Side chains at the interface of a designed minibinder

The target was phosphoribosylglycinamide formyltransferase from Bacteroidota.

Target sequence: MDFHQKIAVFASGAGSNAQKIIEFFSGSQVSVALVVCNKPNAGVLEIAKKHHIATLLIEKEQFFKGNAYVDELKEAGVNFIVLAGFLWKIPSALIRAFPHGLINIHPALLPKYGGKGMYGHHVHESVIHNKEKESGITIHYVDELYDHGKIIFQATCPVLADDDATSLANRIHKLEHEYYPQVIKELLHNSK

Starting binder sequence: MLKQKSVIVQKEGDNYIITIKKSSDDIVVTPRLIVPAKDLTEEEIKALEEGKKNVSLLEALKKL

This is the structural model for those sequences.
């Protein structure tokens, strides 16, 4: 029997990356077994429901001070975790439980524009405010520090003279949607 | 879009940085992989440097 890789997607919001990942792996040897969310009204939960994917709504106490849902993830058969717009810091218990199996995507060219508070639109507002000539995405392993894990992949794009934070965000979303599913696929392929 | 992709291979410390330049009328997108040198055989390194290597991730990215 072929090894069947099961991933969990962690998200806090609308879930556009989660949707692209779910669609990309539909019918493949890799499955999205679980969508994990910390916000009960987040759009990503409706996306999971539409695609018949199990959801796990997590709570702060068990996540940060309990077992970080490691047992629940293992019981679901999850062997790889993909963060896609997930806003909570990942506790050490979860990182240690999935060595080399926990990745994030950040909408900037790390190490620039990383760290606490640098998420979503705030990143693009800062990039525009600082008059950067380029921006991009970074896909990286997660360690105990925000956005400091080993970098796997980056893609750059220009910041155009007439950009605002919204137009830059849209350009970055296109990079995320094009590259994140592909990088996930190749990491899972190469881990065998 | 018929503009050619170029592959640039650079060694940085213990990693190979494999850059694919894609261009269009309004943006240049430069995806890059960071691959530990220990994860490549001598034959793979030589093929990458000569532009002949079919790394599965690189091949997948070329399709984008």
């Amino acid at each position: 029997m072929d090894f069947h890789q099961k991933i969990a997607v962690f998200a806090s919001g609308a879930g556009s990356n989660a949707q692209k990942i779910i669609e990309f792996f539909s019918g493949s040897q890799v499955s999205v077994a679980l969508v994990v969310c910390n916000k009960p009204n987040a759009g990503v939960l409706e996306i999971a429901k539409k695609h018949h994917i199990a959801t796990l709504l997590i709570e702060k106490e068990q996540f940060f001070k309990g077992n970080a849902y490691v047992d629940e993830l293992k019981e679901a058969g999850v062997n790889f975790i993909v963060l896609a717009g997930f806003l909570w810091k990942i506790p050490s218990a979860l990182i240690r439980a999935f060595p080399h199996g926990l990745i994030n995507i950040h909408p900037a060219l790390l190490p620039k524009y990383g760290g606490k508070g640098m998420y979503g639109h705030h990143v693009h507002e800062s990039v525009i405010h600082n008059k950067e000539k380029e921006s991009g995405i970074t896909i990286h392993y997660v360690d105990e520090l925000y956005d400091h894990g080993k970098i796997i992949f980056q893609a750059t794009c220009p910041v155009l003279a007439d950009d605002d934070a919204t137009s830059l965000a849209n350009r970055i979303h296109k990079l995320e949607h094009e590259y994140y599913p592909q990088v996930i696929k190749e990491l899972l392929h190469n881990s065998k | 879009m018929l503009k050619q992709k170029s592959v640039i291979v650079q060694k940085e410390g213990d990693n190979y940085i494999i850059t694919i330049k894609k261009s269009s009328d309004d943006i240049v997108v430069t995806p890059r992989l960071i691959v530990p040198a220990k994860d490549l055989t001598e034959e793979e390194i030589k093929a990458l440097e000569e532009g002949k290597k079919n790394v599965s991730l690189l091949e997948a990215l070329k399709k984008l």

Every structure and effect described here was computed, and none rests on a binding measurement.

The first round tested Leu57Ile in the binder's second helix, where the leucine packed against the target's Glu186. Computed binding stayed about level, and the starting design remained the incumbent, the best design so far. Ile57 made no steady contact with the target. Since losing the leucine's contact cost nothing evident, that contact probably contributed little.

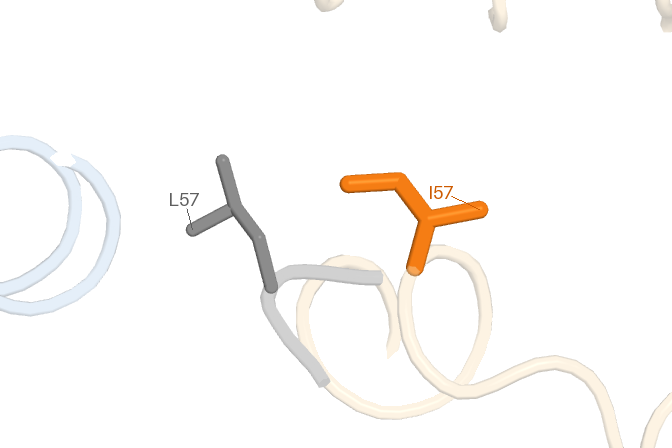
Leu57Ile, with the old binder laid onto the new pose and no target residue near enough to draw; close-ups show the old side chain in gray, the new one in orange and target residues in blue. Each close-up shows one of several predicted models, with close polar atoms joined by dashes; the description keeps to bonds found in a majority of the models.

Round two made the substitution Leu33Trp in the binder's third strand, where the leucine rested on the target's Phe153. This was predicted to strengthen binding, and the variant became the incumbent. The tryptophan kept the contact with Phe153 and also reached the target's Ile152, Val183 and Glu186. Its broad indole ring thus spanned a strand and a helix of the target, and likely covered nonpolar surface that leucine was too small to reach.

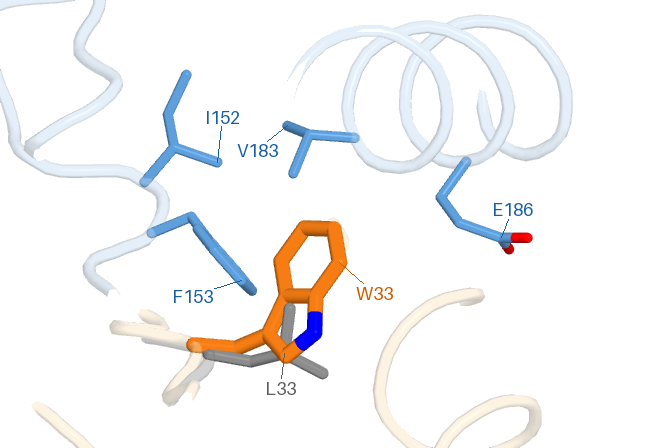
Leu33Trp with target residues Ile152, Phe153, Val183 and Glu186.

Round three tried Ile34Leu at the next position along the strand. The isoleucine packed against the target's Ile151, Ile152, Phe153 and Gln154, and its backbone was hydrogen-bonded to that of Ile152. The variant scored below the incumbent and was dropped. It could not be placed on the target with confidence, so its contacts were unknown. Leucine and isoleucine are isomers, but isoleucine branches at the beta carbon, a shape that favors extended strands and may have mattered here.

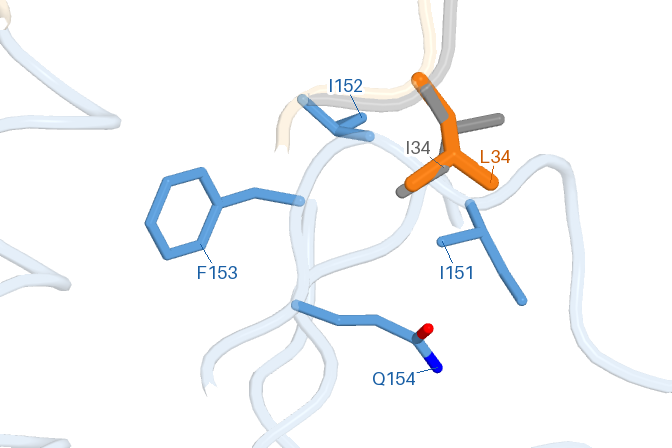
Ile34Leu with target residues Ile151, Ile152, Phe153 and Gln154.

In round four, Ile34Ala replaced the same isoleucine, which lay along target residues Ile151 to Gln154. Computed binding went down, and Ile34 was retained. Again the prediction gave no reliable arrangement of the two proteins. Alanine offers much less nonpolar surface, but size alone could not explain the result with leucine. What both replacements lacked was isoleucine's beta branch and its strong preference for strands.

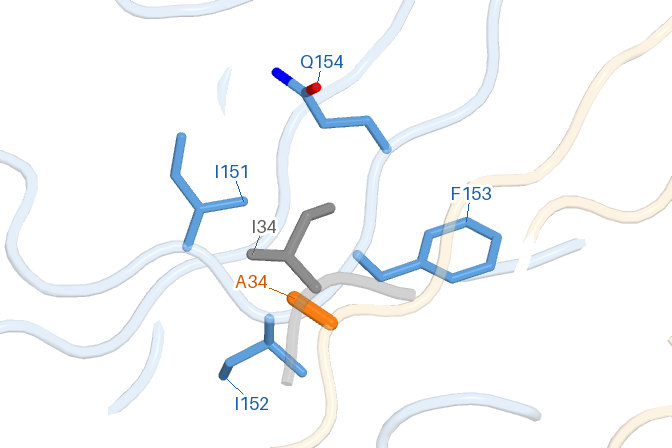
Ile34Ala with target residues Ile151, Ile152, Phe153 and Gln154.

Round five introduced Pro31Leu, also in the third strand, where the proline touched the target's Phe153 and Tyr179. The predicted effect was large and positive, and this design took over as the incumbent. Leu31 kept both aromatic partners and added the target's Ala155. Elsewhere, the binder's Val29 lost its packing on Tyr179, Thr30 lost a hydrogen bond to Thr156, and Arg32 lost its packing on Gln154. Leucine probably filled the nonpolar site better, and it may also have relieved the strand, because proline restricts the backbone and lacks an amide hydrogen. A better fit at one position can apparently outweigh losses around it.

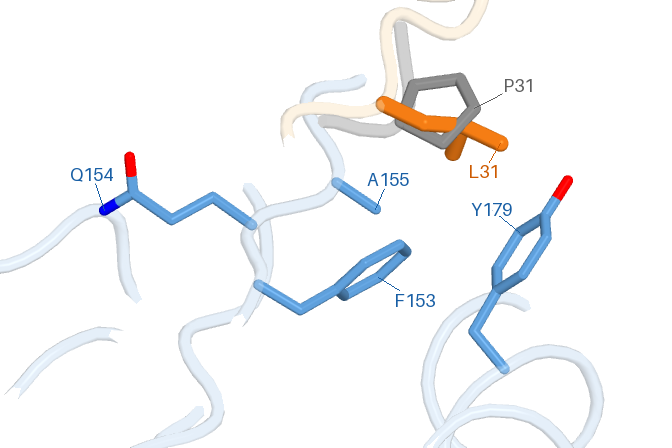
Pro31Leu with target residues Phe153, Gln154, Ala155 and Tyr179.

Round six turned to the binder's second strand with Asn15Asp. The asparagine had no steady contact with the target. The variant scored about the same as the incumbent and was not adopted. Asp15 did form a salt bridge with the target's Lys150, and the binder's Pro36 came to pack on that lysine too. A salt bridge at the edge of an interface often gains little, perhaps here because both charges were already well served by water.

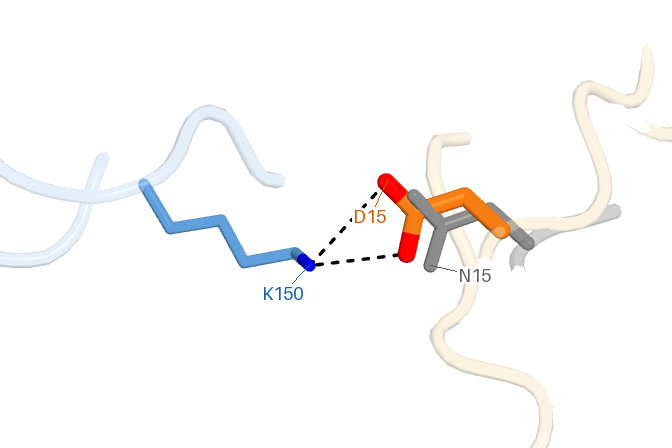
Asn15Asp with the target's Lys150.

Round seven applied Ile34Leu to the incumbent that now carried Leu31. In this design, the only steady contact of Ile34 was its backbone hydrogen bond with the target's Ile152. The calculation disfavored the substitution, so isoleucine stayed. Leu34 preserved that bond and packed on the target's Ile151, while the binder's Thr30 gained a hydrogen bond to Thr156. These contacts did not explain the decline. A need for a beta-branched, strand-favoring residue would, however, fit all the results at position 34.

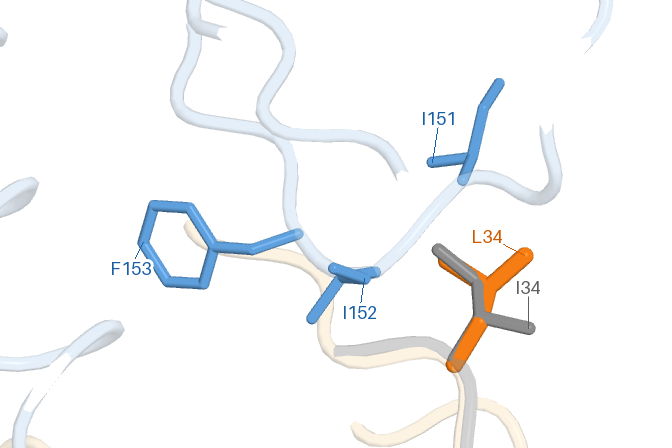
Ile34Leu with target residues Ile151, Ile152 and Phe153.

Round eight combined Thr30Ser, Arg32Tyr and Leu58Ile. In the third strand, Thr30 paired backbone to backbone with the target's Thr156, and Arg32 did the same with Gln154, to which it made a further hydrogen bond. Leu58, in the second helix, had no steady target contact. Together the substitutions were predicted to weaken binding, and none was kept. Both backbone pairings survived. Ser30 added packing and another hydrogen bond with Thr156, Tyr32 packed on Gln154 but lacked the arginine's extra bond, and Ile58 stayed clear of the target. Losing that bond or threonine's beta branch could have hurt, but the blame could not be assigned to any one substitution.

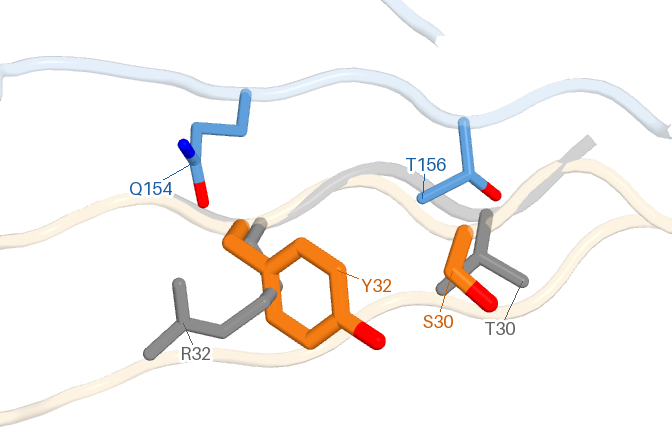
Arg32Tyr and Thr30Ser with target residues Gln154 and Thr156.

Round nine tested Lys22Gly in the binder's second strand, where the lysine only grazed the target's Tyr179. Computed binding went up, making this the new incumbent. Gly22 had no steady contact with the target, so no new interaction accounted for the gain. Removing a long, charged side chain may have eased crowding beside the nonpolar patch, or glycine may have let the binder's backbone settle differently.

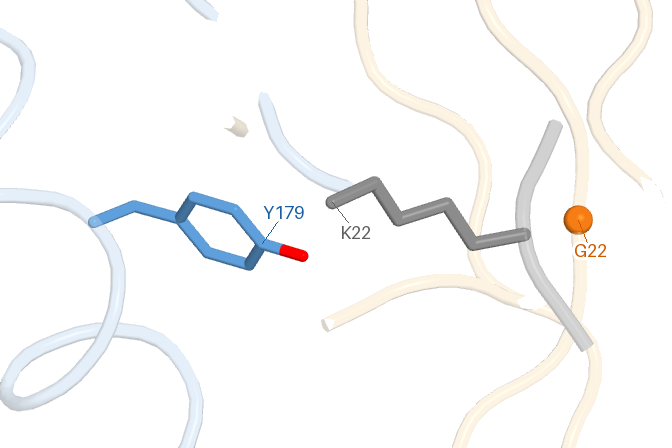
Lys22Gly with the target's Tyr179.

In round ten the substitution was Leu2Lys, in the loop at the binder's amino terminus. This leucine also made only slight contact with the target's Tyr179. The predicted effect was negative, and the incumbent stood. Lys2 formed no steady target contact. Even a marginal leucine might help shelter an aromatic ring where a charged residue would turn toward water, although so faint a contact was thin evidence for that explanation.

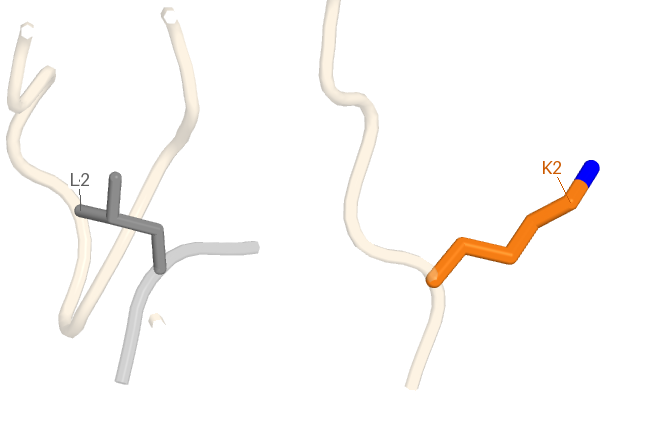
Leu2Lys, with the old binder laid onto the new pose and no target residue near enough to draw.

Round eleven brought together Val29Ile, Ala60Arg and Lys62Trp. Val29, in the third strand, packed on the target's Leu175, while Ala60 and Lys62, in the second helix, had no steady target contacts in the incumbent. The combination was favored by the calculation, and all three substitutions were carried forward. Ile29 held on to Leu175 and also reached the target's Cys157. Arg60 formed a salt bridge with the target's Glu186 and packed on His189, and the binder's Leu61 gained packing on Glu186. Trp62 made no steady contact. Both the slightly larger beta-branched residue and the new charge pair were plausible contributors, but neither was tested alone, and an indirect effect of Trp62 could not be excluded.

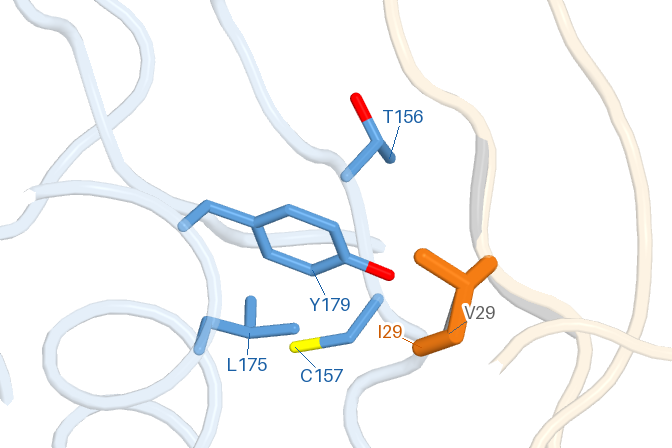
Val29Ile with target residues Thr156, Cys157, Leu175 and Tyr179.

Round twelve tried Glu44Gln in the binder's first helix, at a residue with no steady target contact. Computed binding was essentially unchanged, and the incumbent was kept. The glutamine did not engage the target either, which suggested that the charge at this position mattered little.

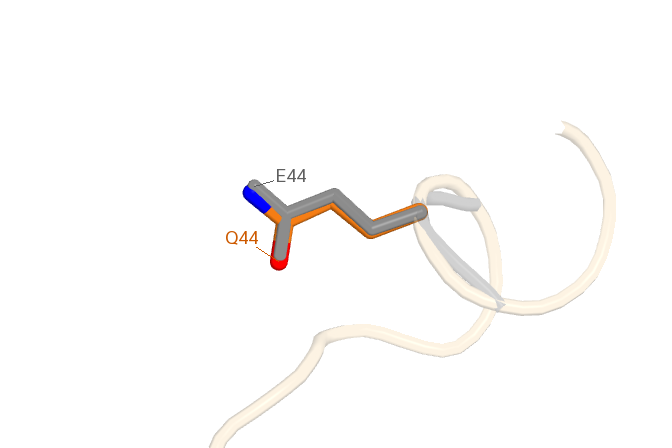
Glu44Gln, with no target residue near enough to draw.

Round thirteen made Thr41Ser in a binder loop, where the threonine likewise lay off the interface. The predicted effect was neutral, so Thr41 remained. Ser41 was also out of contact. The substitution kept a hydroxyl and removed only a methyl group, which the target was presumably too distant to sense.

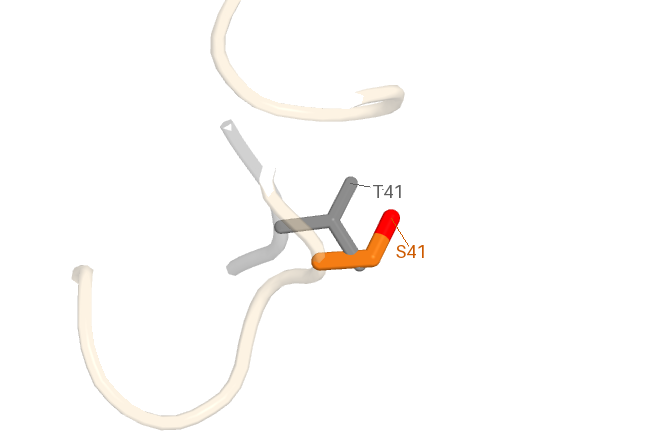
Thr41Ser, with no target residue near enough to draw.

Round fourteen placed Lys38Trp in a binder loop, replacing a lysine with no steady target contact. The variant scored roughly level with the incumbent and was set aside. Trp38 merely brushed the target's Lys150. Unlike the tryptophan at position 33, it apparently found no nonpolar surface broad enough to make use of its ring.

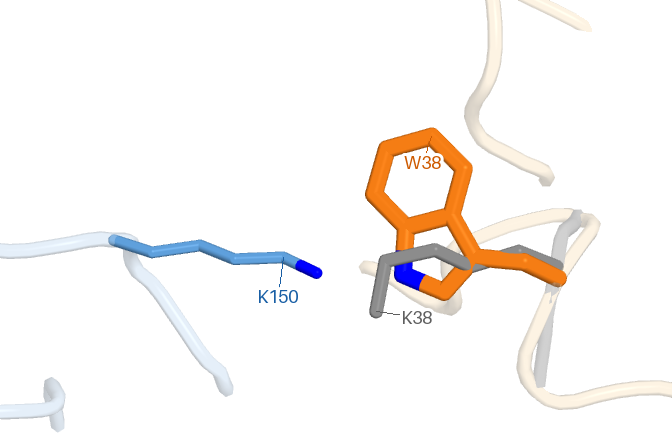
Lys38Trp with the target's Lys150.

Round fifteen combined Leu2Lys, Lys21Pro and Leu57Phe. Leu2 lightly touched the target's Tyr179, Lys21 in the second strand had no steady target contact, and Leu57 just reached the target's Glu186. Computed binding went down sharply, and the incumbent held. None of the new residues made steady contact with the target, and the binder's Ile29 lost its packing on Cys157. Leu2Lys had already been disfavored alone, proline could have disrupted the binder's sheet, and phenylalanine may have fitted poorly in the helix. Their shares in the loss could not be separated.

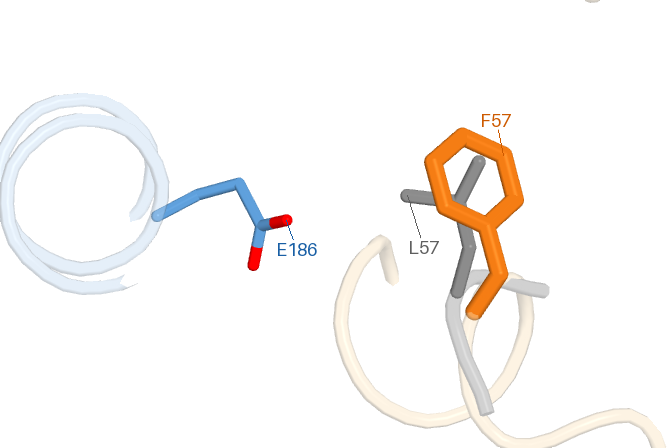
Leu57Phe with the target's Glu186.

The best design overall was the incumbent from round eleven, carrying Lys22Gly, Val29Ile, Pro31Leu, Leu33Trp, Ala60Arg and Lys62Trp. It scored far above the starting design, and its interface was predicted with confidence.

Final binder sequence: MLKQKSVIVQKEGDNYIITIKGSSDDIVITLRWIVPAKDLTEEEIKALEEGKKNVSLLERLWKL

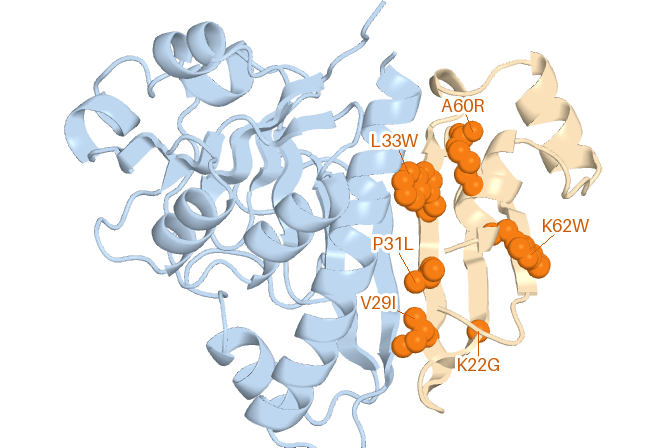
The whole final complex, with the target in pale blue, the binder in pale orange and the side chains that differ from the start as orange spheres.

Against this target, the predictions favored a binder strand running along the target's own, with backbone hydrogen bonds from binder positions 30, 32 and 34 to Thr156, Gln154 and Ile152. Nonpolar side chains carried the packing. These were Ile27 on the target's Pro158 and Arg171, Ile29 on Cys157 and Leu175, Leu31 on Phe153, Ala155 and Tyr179, Trp33 on Phe153, Val183 and Glu186, and Ile34 on Ile151. The clearest computed preferences were for leucine over proline at 31, a large aromatic at 33 and isoleucine at 34. Beside the strand, the binder's Leu61 and Leu64 rested on the target's Glu186 and Gln182, and Arg60 paired with Glu186, though arginine was favored only as part of a combination.

The calculations argued against leucine or alanine at binder position 34, and against lysine at 2 or 22, near the target's Tyr179; glycine was preferred at 22. They also disfavored the combination that put serine at 30 and tyrosine at 32, and more strongly the one that put proline at 21. New contacts with the target's Lys150 brought no predicted gain. What the predictions rewarded most was a well-formed strand whose side chains filled the nonpolar surface around the target's Phe153.